Designing an antibody Fv against glutaredoxin: a residue-by-residue walkthrough

The target is glutaredoxin, a small redox protein that works with glutathione; the sequence may be one domain of it. The binder is an antibody Fv, a VH paired with a VL. Structures and outcomes here are all computed: they say how good an interface is predicted to be, and no experiment stands behind them. Residues are numbered sequentially along each chain, not by an antibody scheme.

Target sequence: MKAVVYSRDNCQWCDRVRQLFKSVDIKYIEYKYGVDYTKQEFQQEFGCDATFPQIQIDNKHIGGCKDTLHYLKTKNLI

Starting design: VH: EVQLVESGGGLVQPGGSLRLSCATSGYTNNILALHWVRQAPGKGLEWVASIEVDTGTTNYNQRFKGRFTISLDKSKRTAYLQMNSLRAEDTAVYYCASEGLLFEDYWGQGTLVTVSS VL: DIQMTQSPSSLSASVGDRVTITCRASQSVSDEDPDDLHWYQQKPGKAPKVLISYDDELRSGVPSRFSGSGSGTDFTLTISSLQPEDFATYYCQHDYNQVSTFGQGTKVEIK

Modelled complex:
Amino acid sequence: MKAVVYSRDNCQWCDRVRQLFKSVDIKYIEYKYGVDYTKQEFQQEFGCDATFPQIQIDNKHIGGCKDTLHYLKTKNLI
Amino acid sequence: EVQLVESGGGLVQPGGSLRLSCATSGYTNNILALHWVRQAPGKGLEWVASIEVDTGTTNYNQRFKGRFTISLDKSKRTAYLQMNSLRAEDTAVYYCASEGLLFEDYWGQGTLVTVSS
Amino acid sequence: DIQMTQSPSSLSASVGDRVTITCRASQSVSDEDPDDLHWYQQKPGKAPKVLISYDDELRSGVPSRFSGSGSGTDFTLTISSLQPEDFATYYCQHDYNQVSTFGQGTKVEIK
């Protein structure tokens, strides 16, 4: 199982998602706002009202932190 | 489940200091942050401070102007609140609370601090 | 810092009534998910009990008559059918920039 995290600086829940993935041994690649993508690119991909972070798992867009926790629960990983 | 037990409350004179402890036990792997929250007699809840368990990052209610310091000893699974320059208006029950990864939050029973001459 | 204003400050209602408590933040909330808005119940002489975390996540063991909703600056706790054991004071709590603030509380009295 591999994840992709779209994050930004000064993001408490981005920090918490990193901790979550570490605690359940999910490897991830992280793209950071302002370094790896622009606001326009983020909104084109995730919508104009999208929040941070955005998570993909096994090439599926899962959503934010809340969606990711529910997803991992359905997979019995947490 | 997580259990939190506060201790260290008591009677103290204005200008004095007191250190509160919050011992955590049970399944604590889910704890993201520990918080201190207080309640003066007949009043509502007031957040005091928090500490992120993994990073050690601390945050404070600015109302206390650096008089209070939160800390965490991971080896003892215990958070602390150091309170200095205490005033009568600091009289309250002080609760410790956990913020959990799986949306499971717990509160202790509280410890009473009385600041009086 | 953000001020949290609860409405109403107190209310009286009958068993079976639908009760709505609102919480309003003085500023727009963070662009992070989830919304760090929580609801607590406190009975006299007891520690607060978490009812709902992160806007709408019902805590284990909390009756399904409790629900949360809202976004932006306006958040609502709803009790769909008030029961005698729901007599309590209710608080919202919101985190913004890792600084937390409680609302002033809403006292619910059963007629």

In the starting model, VH covers one side of the site and VL the other. VH L32 in CDR-H1 lies against target R16. In CDR-H3, E99 forms a salt bridge with target R16, L101 rests on L20, L102 on I78, and F103 on K66 and L69. The VL side is more acidic. In CDR-L1, D31 and E32 both pair with target R8, E32 also reaches C11 and the backbone of Q12 and W13, D33 touches T51, and P34 sits on W13 and K66. D31 and D33 also share backbone hydrogen bonds with F52. In CDR-L2, Y54 covers W13, D56 pairs with K66, and E57 contacts K66 and H70. The design thus sets acids against a largely basic rim, with apolar side chains between them. Each candidate below edits the best design so far, called the parent.

The first candidate carries two edits, VH F103Y and VL P34R. In the parent, VH F103 lies against target K66 and L69, and VL P34 against W13 and K66. This candidate is much less likely to bind, by the model, so the parent stays. Neither new side chain is placed reliably. One inference is that the loop misses proline's compact, rigid shape, but the two edits cannot be separated.

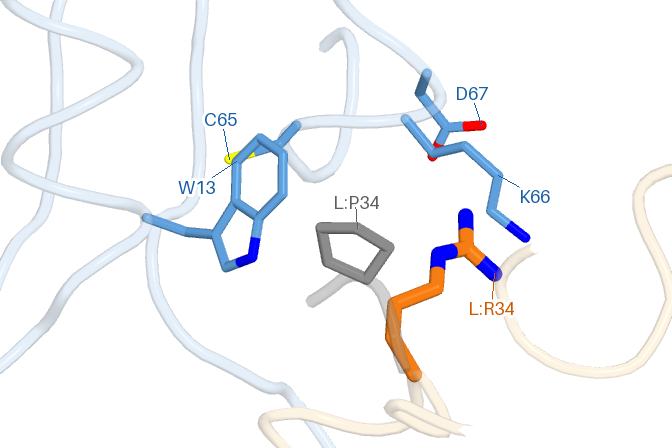
Close-up of VL P34R, laid onto the earlier design's pose, with the old side chain gray, the new one orange and target residues W13, C65, K66 and D67 blue. Here and below, any dashes link polar atoms that lie close in one sampled model; the discussion ignores those that don't recur across predictions.

Next comes a single edit, VH L102I, in CDR-H3. The parent's leucine rests on target I78. Predicted binding is weaker, and the parent is kept. Isoleucine makes only slight contact with L69 and I78. The two side chains are equally greasy and equal in size, so the difference probably lies in shape: isoleucine branches closer to the backbone and may fill this spot less well.

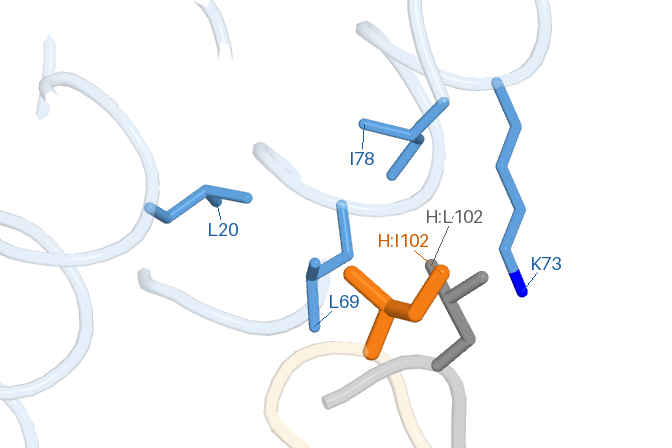
Close-up of VH L102I, with target residues L20, L69, K73 and I78.

The next edit is VL D36M, at the far end of CDR-L1. In the parent, D36 only grazes target Q12 and W13. Predicted binding is essentially unchanged, and the parent is not replaced. Methionine does settle against both Q12 and W13, as a longer, apolar side chain might. Why this brings no gain is not something the contacts explain.

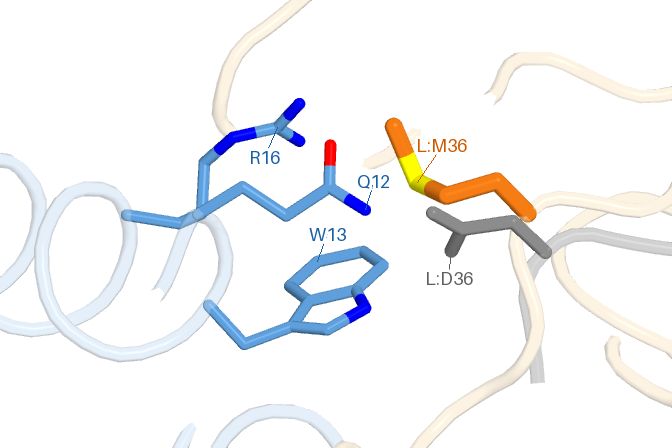
Close-up of VL D36M, with target residues Q12, W13 and R16.

Another candidate pairs VH E99D with VH L102W. The parent's E99 holds a salt bridge with target R16, while L102 rests on I78. By the model, this pair is less likely to bind, and the parent carries on. Neither replacement has a dependable position. Aspartate keeps the charge but is shorter, and tryptophan is much bulkier than leucine; either change could be at fault.

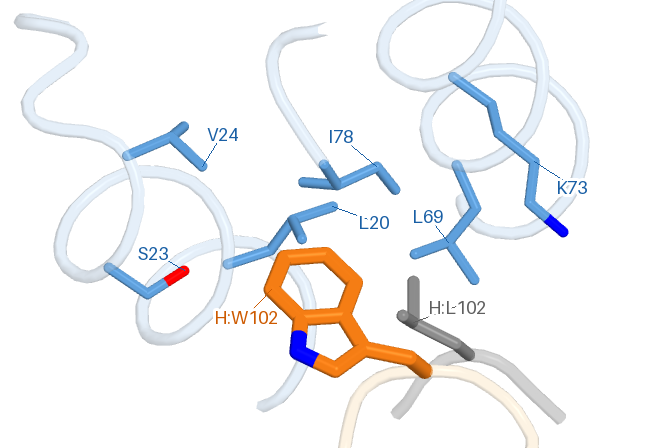
Close-up of VH L102W, with target residues L20, S23, V24, L69, K73 and I78.

Two VL edits follow together, D31N and E57W. D31 forms a salt bridge with target R8 and a backbone hydrogen bond with F52; E57 lies on K66 and H70 and hydrogen-bonds to H70. Predicted binding drops sharply, so the parent remains. The model is unsure where either new side chain goes. Both edits remove a negative charge facing basic residues, which is a likely, though unseparated, cause.

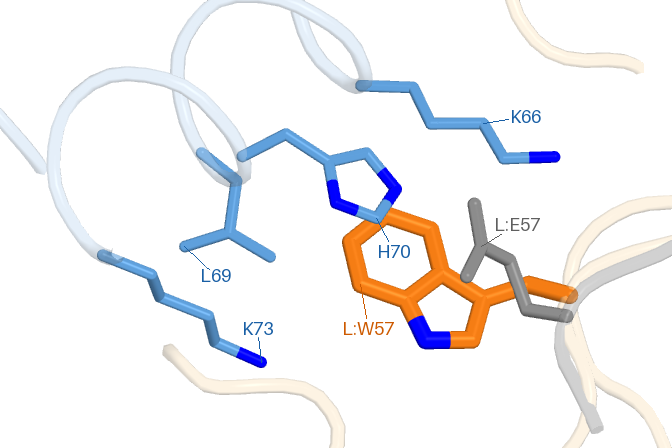
Close-up of VL E57W, with target residues K66, L69, H70 and K73.

This candidate combines VH E99D with VL D56S. Both parent residues are in salt bridges, E99 with target R16 and D56 with K66. The outcome is weaker predicted binding, and the edits are dropped. No firm contact is modelled for D99 or S56. Serine cannot replace the charge that faced K66, and aspartate reaches less far than glutamate; the result does not say which matters more.

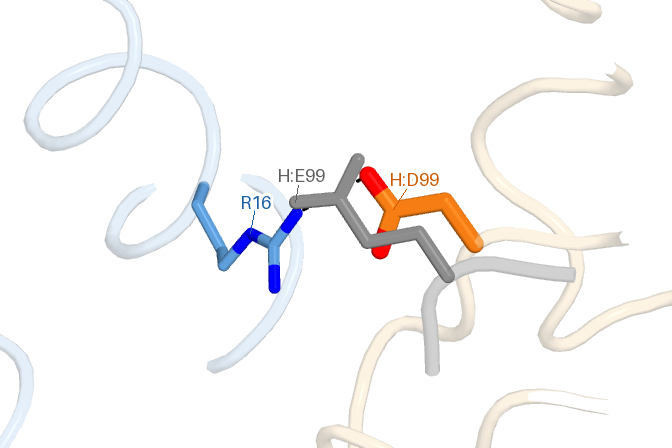
Close-up of VH E99D, with target residue R16.

VH F103L and VL P34D are tried together. F103 covers target K66 and L69, and P34 covers W13 and K66. The candidate is less likely to bind, by the model, and the parent holds its place. Neither side chain is confidently placed. Leucine offers less surface than phenylalanine, and the acid at position 34 gains no visible pairing with K66. The loss may come from either edit or both.

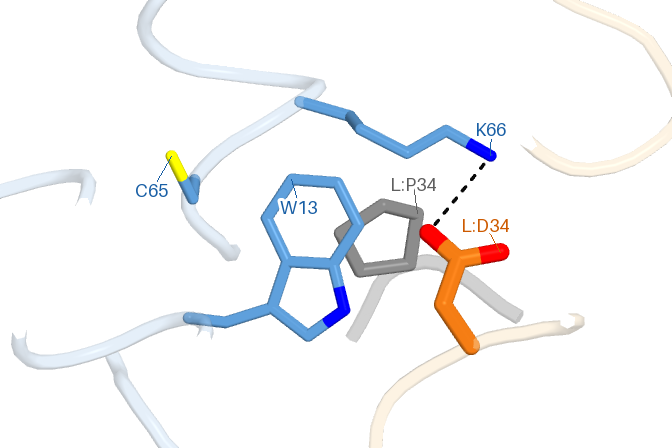
Close-up of VL P34D, with target residues W13, C65 and K66.

Two VH edits come next, E52D in CDR-H2 and L101I in CDR-H3. E52 has no lasting contact with the target, whereas L101 rests on L20. Predicted binding is again weaker, and neither edit is carried forward. The model gives no trustworthy position for D52 or I101. Since E52 was not touching anything, the change at L101 is the easier one to suspect, but the pair leaves this open.

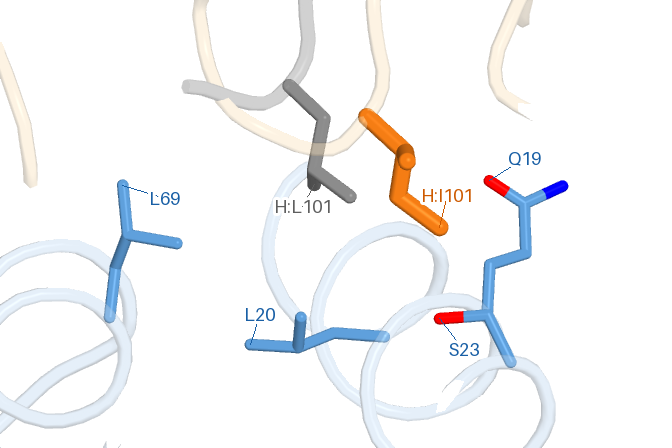
Close-up of VH L101I, with target residues Q19, L20, S23 and L69.

On the VL side, P34L and E57N are made together. P34 sits against target W13 and K66, and E57 against K66 and H70, with a hydrogen bond to H70. Predicted binding is far weaker, and the parent is unchanged. Contacts at both positions are uncertain. Leucine is apolar like proline but lacks its rigidity, and asparagine lacks glutamate's charge; both losses are plausible contributors.

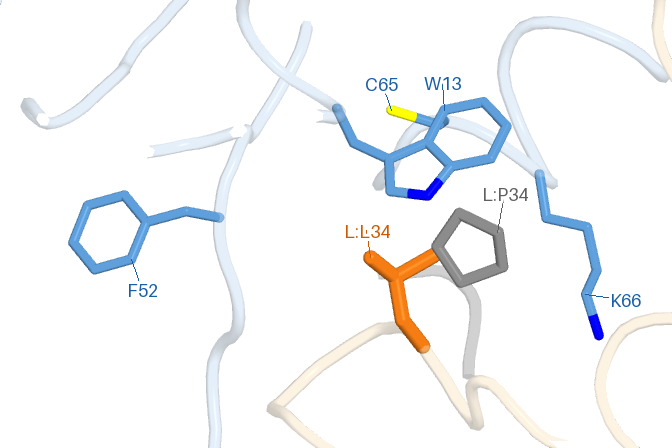
Close-up of VL P34L, laid onto the earlier design's pose, with target residues W13, F52, C65 and K66.

VH L101E and VL D31Y form the next pair. The parent's L101 lies on target L20, and D31 pairs with R8 while its backbone bonds to F52. The model makes this candidate much less likely to bind, and the parent survives. Neither new residue is reliably placed. The pair puts a charge where a greasy contact was and takes one away from R8, so a mismatch at both ends is a fair inference.

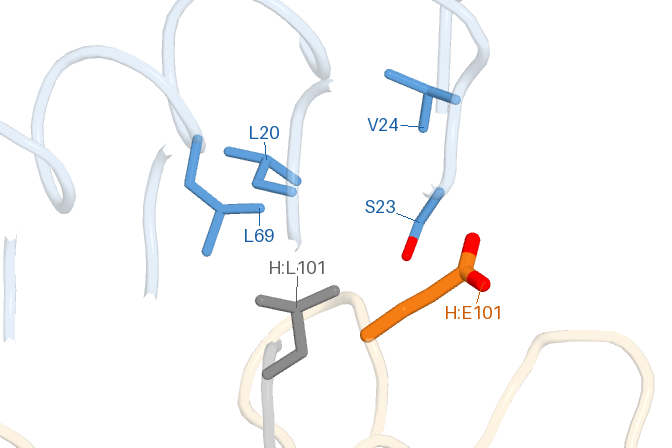
Close-up of VH L101E, with target residues L20, S23, V24 and L69.

Here VH F103Y is combined with VL D33S. F103 lies on target K66 and L69; D33 touches T51 and shares a backbone hydrogen bond with F52. Predicted binding is weaker, so the parent stays. S33 keeps both of its predecessor's contacts, and VL E57 even gains a salt bridge with K66. Y103, however, holds only L69. Its added polar group may suit this greasy spot poorly, though the lost charge at position 33 could also count.

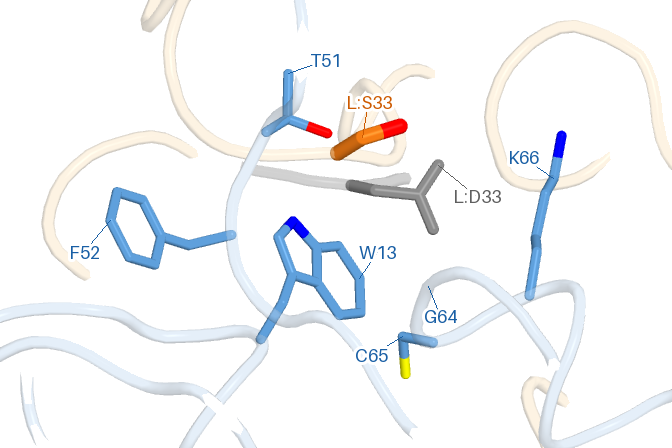
Close-up of VL D33S, with target residues W13, T51, F52, G64, C65 and K66.

The next candidate has one edit, VL D31N. D31 provides a salt bridge to target R8 and a backbone hydrogen bond with F52. By the model the edited design is less likely to bind, and the parent is retained. N31 merely brushes T51, and neighbouring VL E32 loses its contact with C11 and its hydrogen bonds to the backbone of Q12 and W13. With nothing else edited, the missing negative charge opposite R8 is the natural suspect.

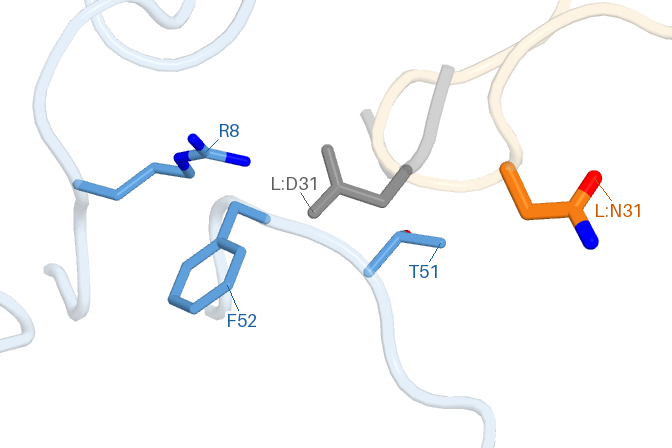
Close-up of VL D31N, with target residues R8, T51 and F52.

VH N29D is a single edit in CDR-H1, at a position with no steady target contact. Predicted binding is stronger, and this candidate becomes the new parent. D29 still touches nothing on the target, although VH F103 now also reaches R16. The contacts do not directly explain the gain; an extra negative charge on a binder facing a basic surface may help at a distance.

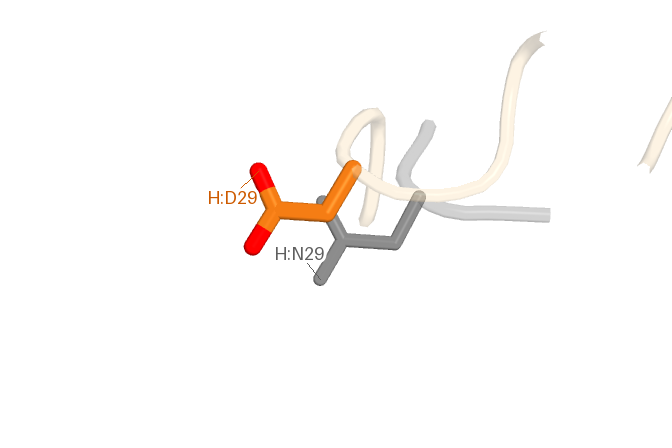
Close-up of VH N29D, where no target residue is close enough to be drawn.

On this new parent, VL P34Q and D36R are made together. P34 now has a backbone hydrogen bond to target W13 as well as contact with W13 and K66, and D36 lies on W13. Predicted binding falls steeply, and the parent is kept. Both replacements are poorly resolved. The pair swaps an apolar residue for a polar one and an acid for a base near a basic surface, and the blame cannot be divided.

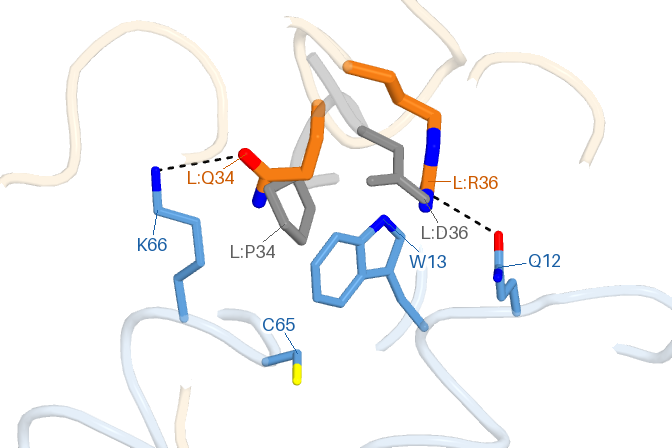
Close-up of VL P34Q and D36R, with target residues Q12, W13, C65 and K66.

VL S30D adds an acid at the edge of CDR-L1, where the serine just grazes target T51. The model sees no real difference, and the parent is not replaced. D30 grazes T51 in the same way, while VL E32 loses its hydrogen bond to the backbone of W13. The new charge finds no basic partner, which may be why it adds nothing.

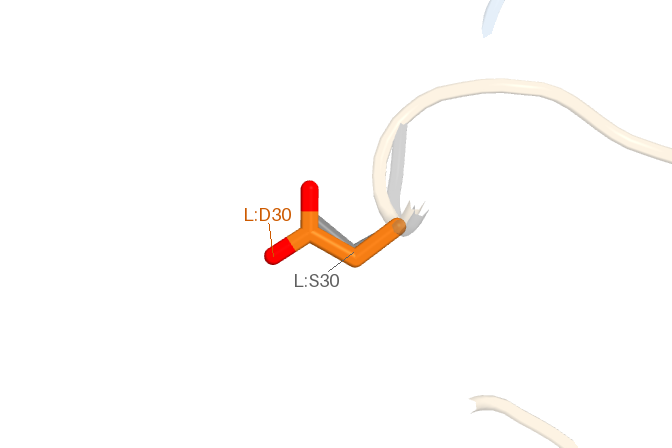
Close-up of VL S30D, where no target residue is close enough to be drawn.

VH F103Y now appears on its own. In this parent, F103 touches target W13, R16, K66 and L69. The edit makes binding less likely, by the model, and is not kept. Y103 has no steady contact. Around it, VH D54 meets Q19, VL E32 meets Q12 and VL D33 bonds to the backbone of C65, but VL contacts with R8 and T51 and the backbone bond from P34 to W13 disappear. The tyrosine's extra polar group is the likely problem, since the ring is otherwise the same.

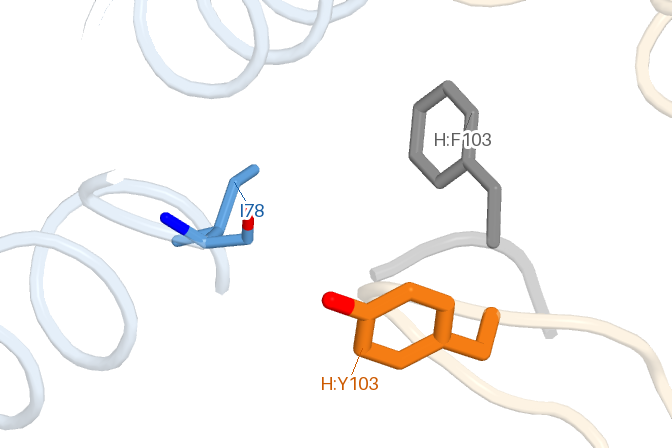
Close-up of VH F103Y, with the old binder laid onto the new pose and target residue I78 drawn.

VH L32F and VL D95E are introduced together. L32 rests on target R16 alone, and D95 has no steady contact. Predicted binding is stronger, and both edits enter the new parent. F32 spreads over Q12, D15, R16 and Q19, while E95 just brushes Q12. VH D54 gains Q19, and VH E52 moves against D15, an awkward meeting of like charges. Some CDR-H3 contacts are given up: L101 with L20, L102 with L69, and F103 with R16. The larger aromatic surface of F32 is a reasonable explanation, but D95E is not ruled out.

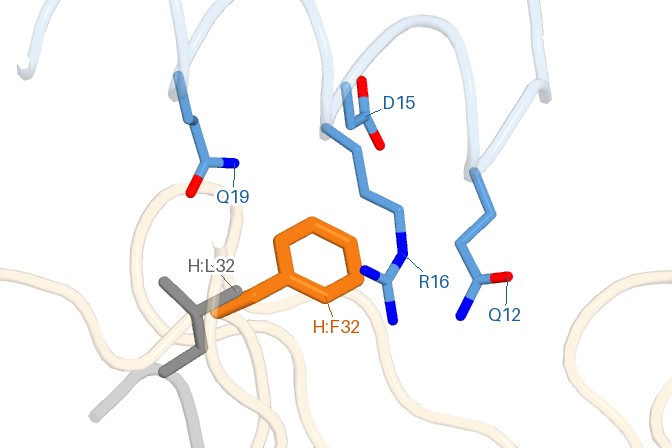
Close-up of VH L32F, with target residues Q12, D15, R16 and Q19.

VL D36M returns, this time with VL Q98L in CDR-L3. D36 lies on target W13 and Q98 on Q12. This candidate is more likely to bind, by the model, and replaces the parent. M36 and L98 keep the same partners. VL D33 gains C11 and VL N97 a hydrogen bond to the backbone of Q12, while VH E99 loses its packing on R16. More apolar surface at W13 and Q12 may help, but the pair does not show which edit matters.

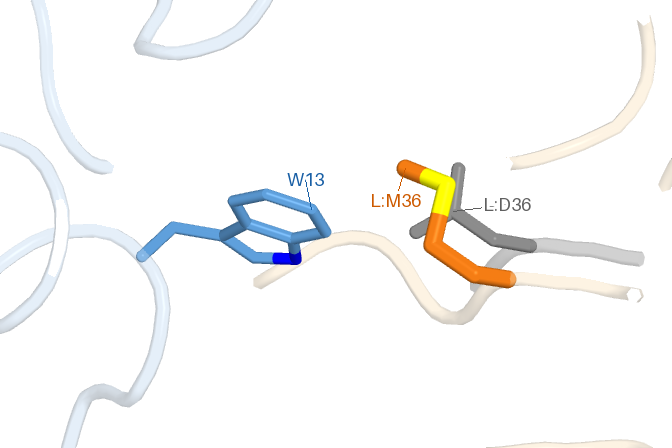
Close-up of VL D36M, with target residue W13.

That last candidate is the overall best, and its predicted binding is far stronger than the starting design's. It carries VH N29D and L32F, and VL D36M, D95E and Q98L.

Final design: VH: EVQLVESGGGLVQPGGSLRLSCATSGYTDNIFALHWVRQAPGKGLEWVASIEVDTGTTNYNQRFKGRFTISLDKSKRTAYLQMNSLRAEDTAVYYCASEGLLFEDYWGQGTLVTVSS VL: DIQMTQSPSSLSASVGDRVTITCRASQSVSDEDPDMLHWYQQKPGKAPKVLISYDDELRSGVPSRFSGSGSGTDFTLTISSLQPEDFATYYCQHEYNLVSTFGQGTKVEIK

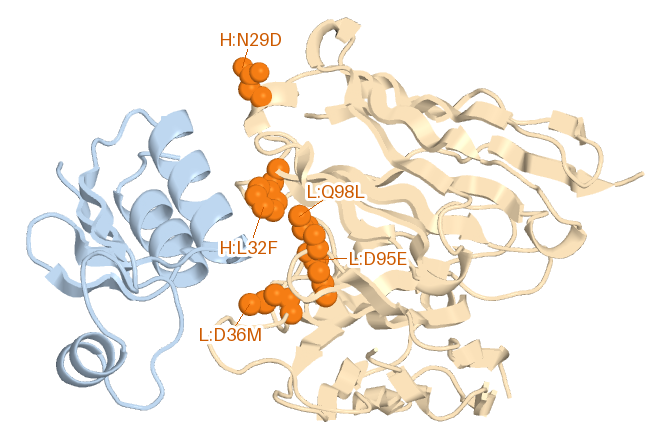
The whole final complex, target pale blue and binder pale orange, with the side chains that differ from the start as orange spheres.

What the predictions favor is a greasy core ringed by acids. The core of the site is target W13, L69 and I78, with the long side chain of K66 alongside. VH F103 serves it best as phenylalanine: tyrosine is worse even alone, and leucine is worse in company with P34D. VH L102 should stay leucine, since isoleucine alone already weakens the prediction. Leucine also looks preferable at VH L101, though both alternatives there came with a second edit. VL P34 is best left alone: arginine, aspartate, leucine and glutamine all appear in losing pairs, so the pattern is suggestive rather than proven.

Around the core, target R8, R16, K39, K66 and H70 call for acids. In the final model, VH E99 pairs with R16, VL D33 with R8, VL E32 with K39, and VL D56 and E57 with K66. Neutralizing D31 alone hurts in the starting design, and the paired edits at E99, D56 and E57 point the same way. An acid is not a cure-all, however: S30D changes nothing, and N29D helps without a contact to explain it.

Along target Q12 to Q19, broad side chains look promising, with phenylalanine at VH 32 and apolar residues at VL 36 and 98, although each gain there came from a pair. M36 alone made no difference in the starting design. The things to avoid are charge or added polarity in the greasy core, lost acids opposite basic residues, and changes to the proline. One question stays open: VH E52 sits close to the target's own acid, D15, yet also hydrogen-bonds to Q19, and no candidate tests a neutral residue there.